Sixteen-residue words aside

Let me not.

Reshaping a nanobody against a DUF3240 protein

The target was a DUF3240 domain-containing protein from Pseudomonadota.

Target sequence: MSLVQLILVAPANLEETLAEYLLAHPEWGGAFTLLHVEGRGSREHALTPQEQVRGRVARTQFQVVLEADAASHLLAELKLAFPKRDVAWWLTPVLDFGRLA

Starting nanobody, numbered sequentially along the chain: QVQLQESGGGLVQPGGSLRLSCAASGTSSGNNIKGWYRQAPGKERELVASISSRGRTDYAESVEGRFTISRDNVKNTLYLQMNSLKPEDTAMYYCRDLKSQSWGQGTQVTVSS

Co-folded model of the target and the binder:
């Protein structure tokens, strides 16, 4: 198996810490890009008399293209470094990757 | 090699306060990302607080508003100020250098009446 894109969606307040961790360990991914995003949703149990309030939740999405084996290793290390943090992740296949220079 | 030594743990009553310290030494120690972790018996280790090289902090939801991570770059020391302590804060507390991945040996915090 070859290339994948690892997506990490983290709380905005964890952005700098997570970014610095990734930069400190270039052997697993090296480079990444990030997006500042907003999450939205509804409350499942908004049955109280109080008016349900919906707000935007600031999140940071990290994108790392790397080999599938390296992604597995990086995920294992992230679980040790940031255990029980609200960080969602998924992998998507990458057909090809390169630089025009 | 980075060496980390925690101190400041002890027994305290609920609602009390403690300040943990983590002294870093070694030829490769530096101002990089650090964290405080804790582990209660039979539970997984969890990240309590972290601080970046630029001073940005992050906290576990269970301690936000009660704990404060800080550092003194002159003394090469990491701190955790723990206020409004609860019995569920009882654990062994460890500091970690997240670049070198070095751990300290831990300091026990026990909160009981």
């Amino acid at each position: 198996m070859s290339l994948v894109q690892l997506i990490l969606v983290a709380p905005a307040n964890l952005e700098e810490t997570l970014a610095e961790y990734l930069l400190a360990h270039p052997e697993w991914g090296g480079a990444f890009t990030l997006l500042h995003v907003e999450g939205r949703g509804s409350r499942e149990h908004a049955l109280t008399p109080q008016e349900q309030v919906r707000g935007r939740v600031a999140r940071t999405q990290f994108q790392v293209v790397l080999e599938a084996d390296a992604a597995s290793h990086l995920l294992a290390e992230l679980k040790l470094a940031f255990p029980k943090r609200d960080v969602a992740w998924w992998l998507t296949p990458v057909l090809d990757f390169g630089r025009l220079a | 090699q980075v060496q980390l030594q925690e101190s400041g743990g002890g027994l305290v009553q609920p609602g009390g306060s403690l300040r943990l310290s983590c002294a870093a030494s070694g030829t490769s120690s530096g101002n990089n990302i650090k964290g405080w972790y804790r582990q209660a018996p039979g539970k997984e280790r969890e990240l309590v607080a972290s601080i970046s090289s630029r001073g940005r902090t992050d906290y576990a939801e269970s301690v936000e508003g009660r704990f404060t991570i800080s550092r003194d770059n002159v003394k090469n020391t990491l701190y955790l100020q723990m206020n409004s302590l609860k019995p569920e804060d009882t654990a062994m507390y460890y500091c970690r250098d997240l670049k070198s991945q070095s751990w300290g040996q831990g300091t026990q915090v026990t909160v009981s009446s």

All structures and changes in binding described here were computational predictions, and none was checked by experiment.

The first trial was N32M/S53F. In CDR1 of the nanobody, Asn32 only grazed the target's Glu20, while Ser53 in CDR2 hydrogen-bonded to that glutamate through both backbone and side chain. The variant scored far below the starting design and had no reliable binding pose. Phenylalanine cannot replace a hydroxyl's hydrogen bond, which may explain the loss, although the two mutations were not separated.

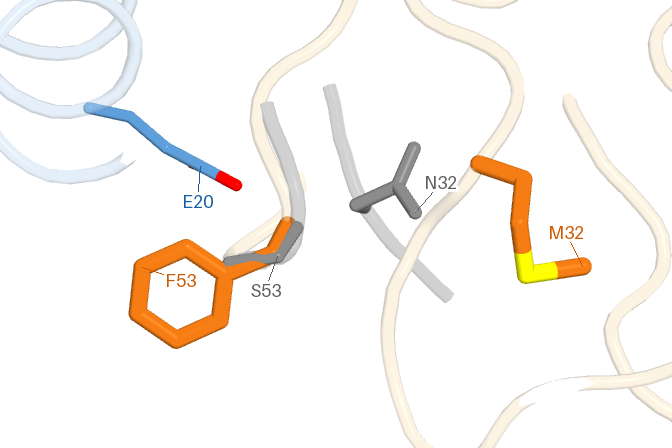
N32M/S53F is overlaid on the earlier pose near target Glu20, with old side chains in gray, new ones in orange and target residues in blue. These views use one predicted model apiece and draw its polar contacts as dashes; only those that persist from model to model count as bonds in the text.

Trial 2 was S52K/L98I. Ser52 in CDR2 lay against the target's Glu16 and hydrogen-bonded to it. Leu98 in CDR3 rested on target Tyr21 and Phe82, with a backbone hydrogen bond to His25. By the score, this pair was far inferior to the start, and no convincing complex emerged. Lysine may have been too long for the serine's place despite its complementary charge, or isoleucine's branching may have fitted the aromatic rings poorly.

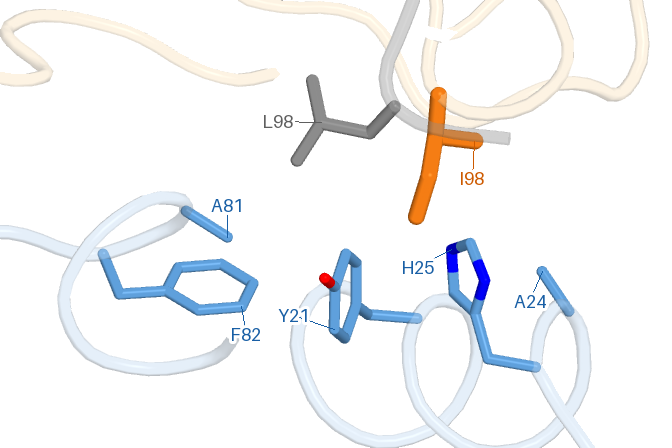
L98I is overlaid on the earlier pose among target Tyr21, Ala24, His25, Ala81 and Phe82.

Trial 3 made the single mutation N32H, at the asparagine that brushed target Glu20. It scored about level with the start and was not kept. Histidine also made only glancing contact, as expected at the edge of an interface. Elsewhere, the nanobody's Arg56 gained a salt bridge to Glu16 and its Gln101 a hydrogen bond to Glu77, with no evident benefit.

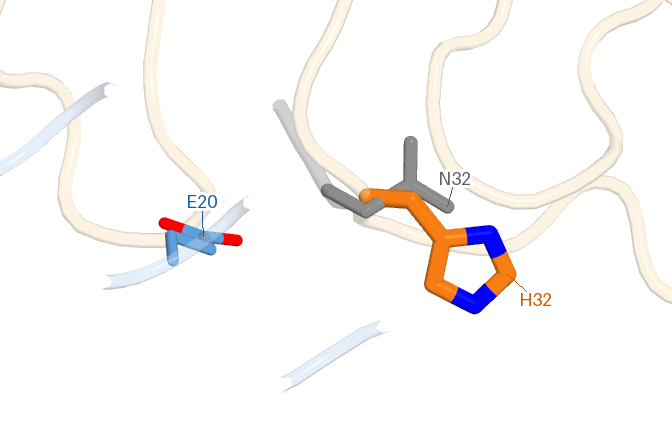
N32H is shown beside target Glu20.

Trial 4 combined I33L/R56K/Q101L. Ile33 in CDR1 sat against target Thr17 and Glu20, with its backbone hydrogen-bonded to Glu20. Arg56 in CDR2 leaned on Glu16, and Gln101 in CDR3 touched His25 and hydrogen-bonded to Tyr21. The combination scored above the start and became the current lead. Leu33 kept the old contacts and also reached Tyr21. Lys56 stayed on Glu16 and added a hydrogen bond to the backbone of Asn13. Leu101 gave up the bond to Tyr21 but lay against both His25 and Trp28. Better nonpolar coverage of the target's rings was a plausible reason, though no single mutation could take the credit.

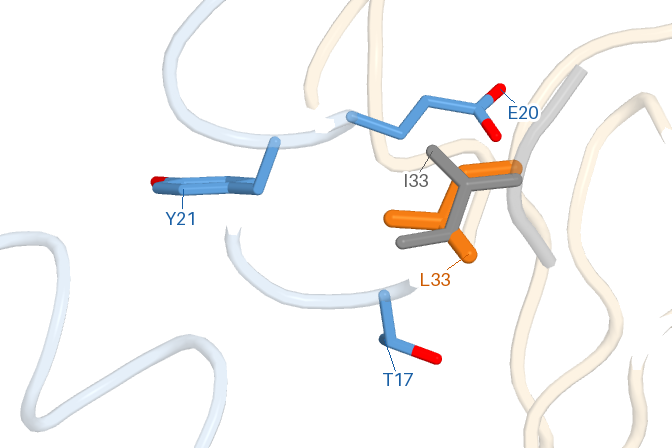
I33L is shown with target Thr17, Glu20 and Tyr21.

Trial 5, K99E, reversed the charge of a CDR3 residue resting on target Ala24. The score was essentially unchanged, and the lysine stayed. Glutamate rested on the same alanine, and the nanobody's Leu47 picked up contact with Arg85. Both side chains have a hydrocarbon stem, which probably mattered more against alanine than the charge at the tip.

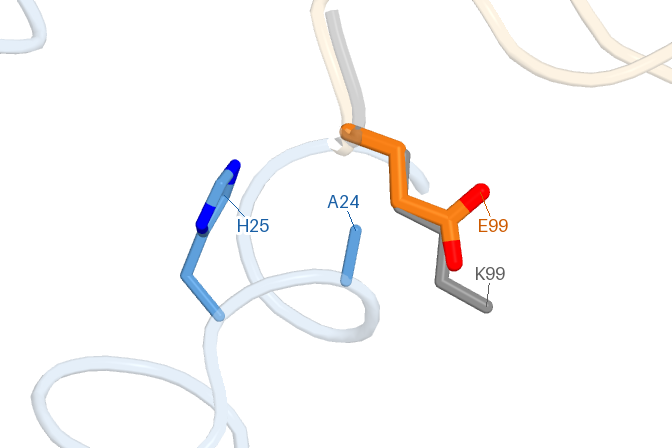
K99E is shown near target Ala24 and His25.

Trial 6 was D58N in CDR2. Asp58 had formed a salt bridge with target Arg85 in the starting model, but in the current lead it only skimmed Asn13 and Thr17. The variant scored on a par with the lead and was set aside. Asparagine hydrogen-bonded to Arg85 and to the backbone of Asn13, but these neutral bonds may merely have repaid the cost of shedding water.

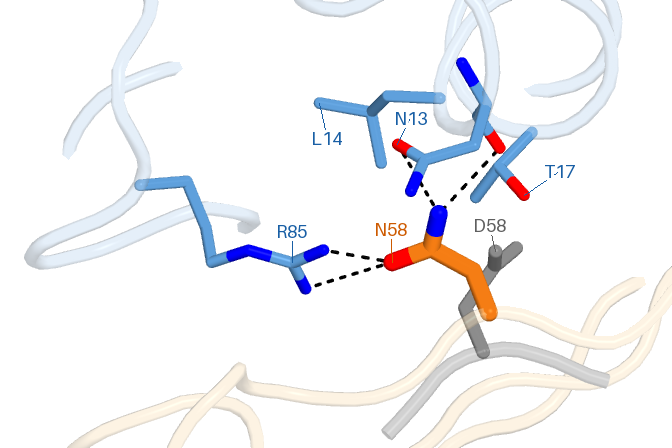
D58N is shown with target Asn13, Leu14, Thr17 and Arg85.

Trial 7 put D58E at the same loosely engaged aspartate. This one was superior by the score and took over as the current lead. Glu58 lay against target Leu14 and Arg85 and formed a salt bridge with the arginine. The framework residue Leu47 also gained contact with Arg85, including a backbone hydrogen bond. Aspartate had offered the charge and asparagine the hydrogen bonds, so glutamate's advantage probably came from carrying a negative charge one carbon farther.

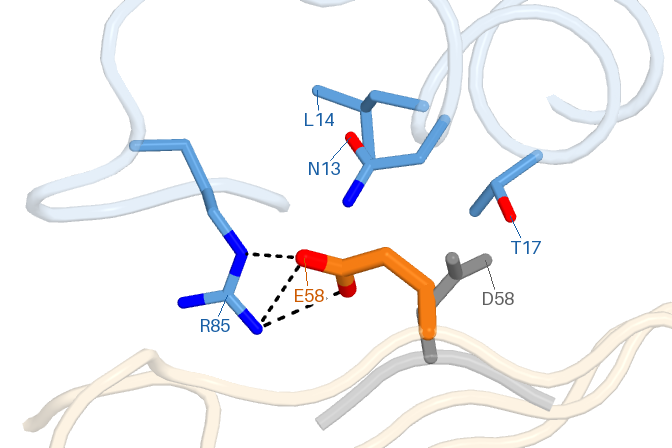
D58E is shown with target Asn13, Leu14, Thr17 and Arg85.

In trial 8 the mutations were S52N/S53L/R96L. The two serines hydrogen-bonded to target Glu16 and Glu20, while Arg96 in CDR3 lightly touched Leu80 and Ala81. The design scored far below the current lead, and the prediction could not place it with confidence. Larger residues may have crowded the two glutamates, though the loss of the arginine could also have contributed.

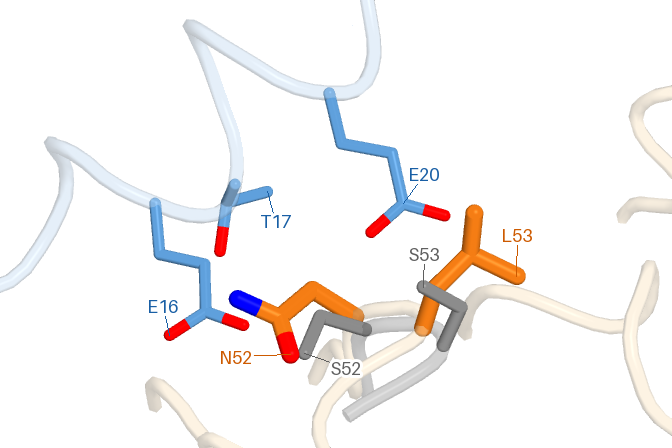
S52N and S53L are overlaid on the earlier pose near target Glu16, Thr17 and Glu20.

Trial 9, S52A/S53D, changed only the serines that held Glu16 and Glu20. The result was far inferior by the score, with no dependable pose. Alanine removed one hydroxyl, and aspartate replaced the other with a negative charge facing an acidic stretch of helix. Bulk was an unlikely explanation here, which suggested that at least one of those hydroxyls mattered.

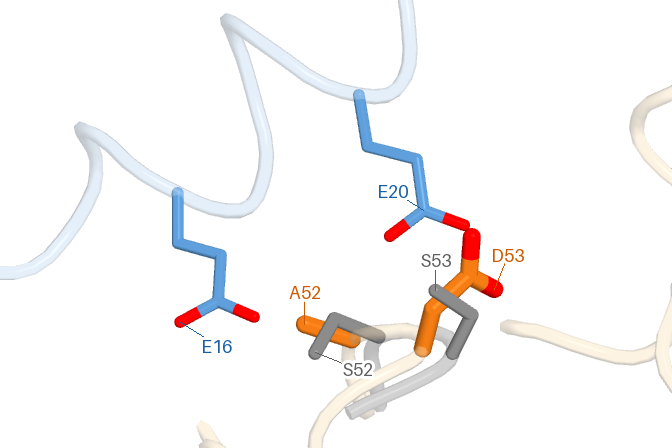
S52A/S53D is overlaid on the earlier pose beside target Glu16 and Glu20.

Trial 10 paired N32H/S100T. Asn32 still only grazed target Glu20, and Ser100 in CDR3 had no persistent contact with the target. The pair scored above the current lead and replaced it. His32 remained marginal and Thr100 made no lasting contact, so the contacts did not explain the gain. N32H alone had been neutral in the starting design, which hinted at a role for threonine, perhaps in shaping the loop, but S100T was never tested alone.

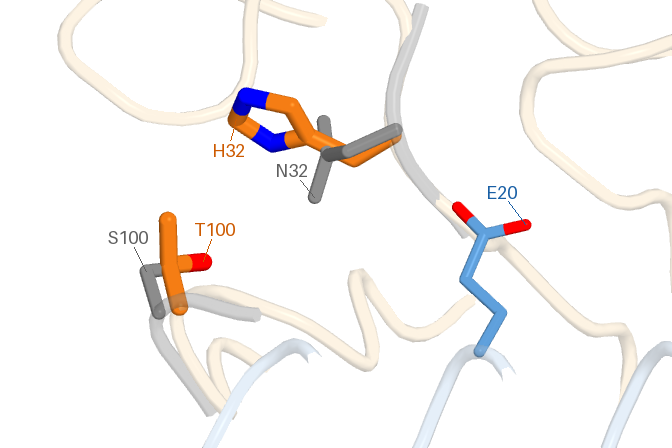
N32H/S100T is shown with target Glu20.

Trial 11 was L33E, at the leucine lying across target Thr17, Glu20 and Tyr21 and bonded to Glu20 through its backbone. The score fell far below that of the current lead, and no credible pose was found. A carboxylate there would probably be partly buried and repelled by Glu20, while giving up leucine's nonpolar contact.

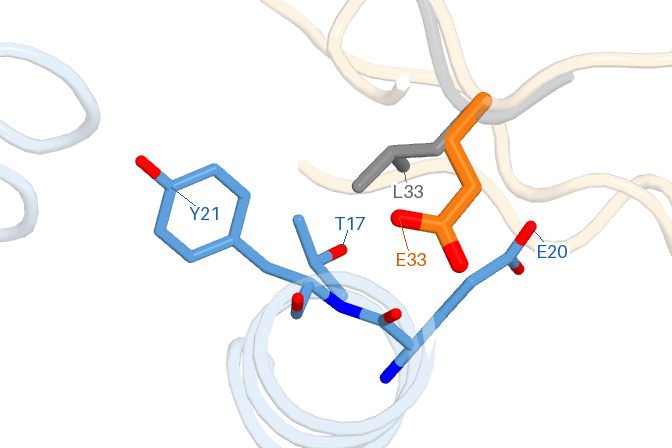
L33E is overlaid on the earlier pose against target Thr17, Glu20 and Tyr21.

Trial 12 brought together L33Q/S52A/R96Y. Leu33 covered that same patch, Ser52 bonded to target Glu16, and Arg96 was in slight contact with Leu80 and Ala81. This variant was far inferior to the current lead by the score, and its placement was uncertain. A polar residue at 33 and a missing hydroxyl at 52 were both plausible causes, and the tyrosine's share was unknown.

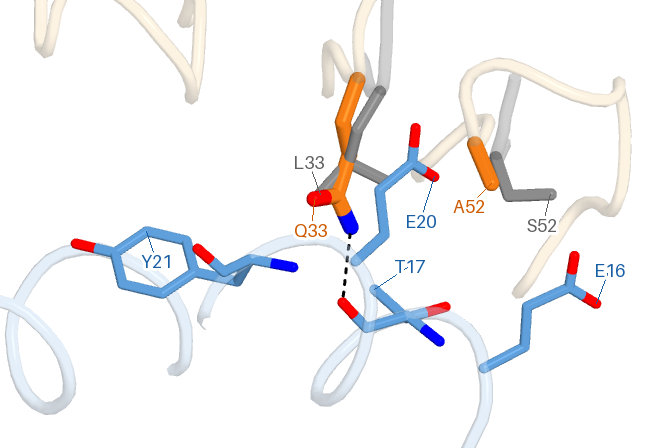
L33Q and S52A are shown with target Glu16, Thr17, Glu20 and Tyr21.

Trial 13 was R54T in CDR2. Arg54 had been salt-bridged to target Glu16 at the start but made only faint contact with it in the current lead. The variant scored below the lead. Threonine did hydrogen-bond to Glu16, and the nanobody's Leu47 gained contact with Pro83, but its Tyr37 no longer packed against Ala81. The new bond may not have made up for that shift, or for removing a positive charge near an acidic surface.

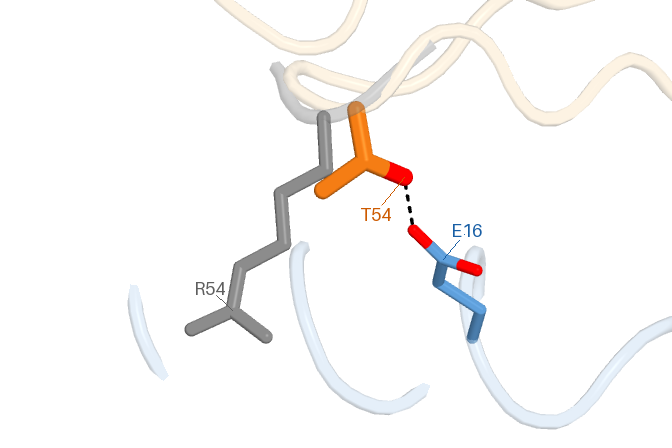
R54T is shown beside target Glu16.

Trial 14 was L33F/S53G/K99Y. Leu33 lay on target Thr17, Glu20 and Tyr21, Ser53 bonded to Glu20, and Lys99 rested on Ala24. The three together scored far below the current lead and yielded no trustworthy complex. Phenylalanine may have been too large for the patch, and glycine removed a hydroxyl while loosening the backbone. Neither effect could be separated from that of the tyrosine.

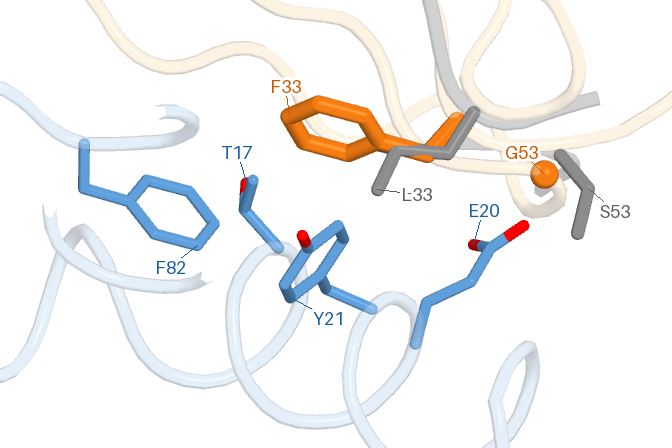
L33F and S53G are overlaid on the earlier pose near target Thr17, Glu20, Tyr21 and Phe82.

Trial 15 made the single mutation L98Y. In the current lead, Leu98 sat against target Tyr21 and Ala81, with its backbone bonded to His25. By the score, tyrosine was far inferior, and the nanobody had no well-defined pose. The space between these target helices probably suited leucine's shape and could not take a long ring with a polar tip. The earlier result with isoleucine was consistent with a tight fit, although it had involved another mutation.

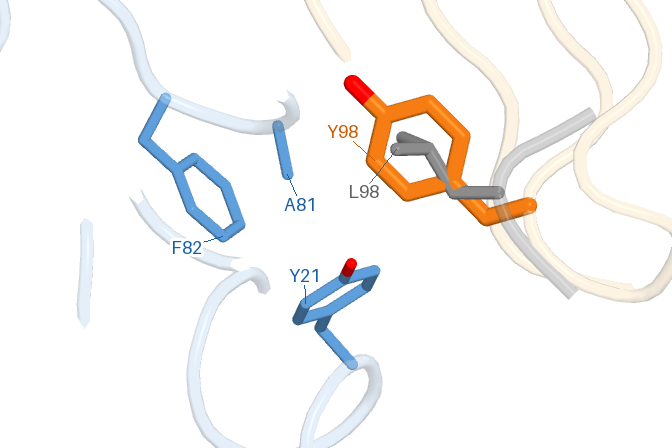
L98Y is overlaid on the earlier pose among target Tyr21, Ala81 and Phe82.

Trial 16 was S52Y/S53N/K56R. The serines bonded to target Glu16 and Glu20, and Lys56 leaned on Glu16. The variant scored far below the current lead, with no reliable arrangement on the target. Arginine had been tolerated at 56 in the starting design, so the enlarged residues at 52 and 53 were the likelier cause.

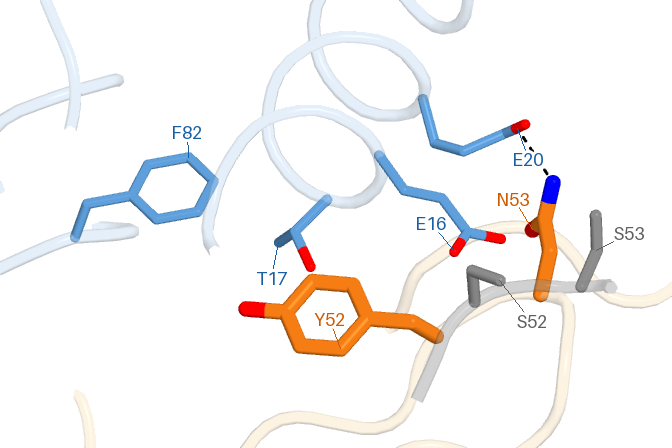
S52Y and S53N are shown with target Glu16, Thr17, Glu20 and Phe82.

The best design overall was the one from trial 10, carrying N32H/I33L/R56K/D58E/S100T/Q101L. It scored far above the start, and its interface was predicted with moderate confidence.

Final sequence: QVQLQESGGGLVQPGGSLRLSCAASGTSSGNHLKGWYRQAPGKERELVASISSRGKTEYAESVEGRFTISRDNVKNTLYLQMNSLKPEDTAMYYCRDLKTLSWGQGTQVTVSS

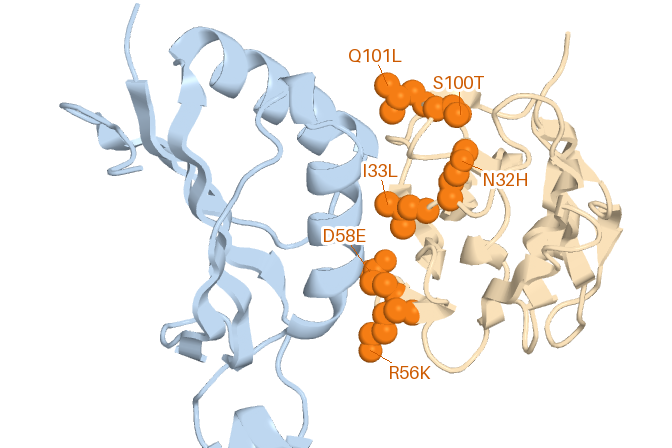
The final complex is shown with the target in pale blue, the nanobody in pale orange and the side chains that differ from the start as orange spheres.

The predictions favored small hydrogen-bond donors facing the target's acidic helix, with the nanobody's Ser50 on Thr17, Ser52 on Glu16 and Ser53 on Glu20. Every variant that replaced Ser52 or Ser53 scored far lower, though neither was changed alone. Nearby, arginine was preferred to threonine at 54, and the best design held lysine at 56. Leucines at 33, 98 and 101 covered the patch around target Tyr21, His25 and Trp28. On the other side, framework Tyr37 and Leu47 held the stretch from Ala81 to Arg85, and position 58 did best with a glutamate long enough to reach Arg85. Position 99 accepted either charge. The changes the predictions most clearly advised against were an acid at 33, a tyrosine at 98 and disruption of the serine pair.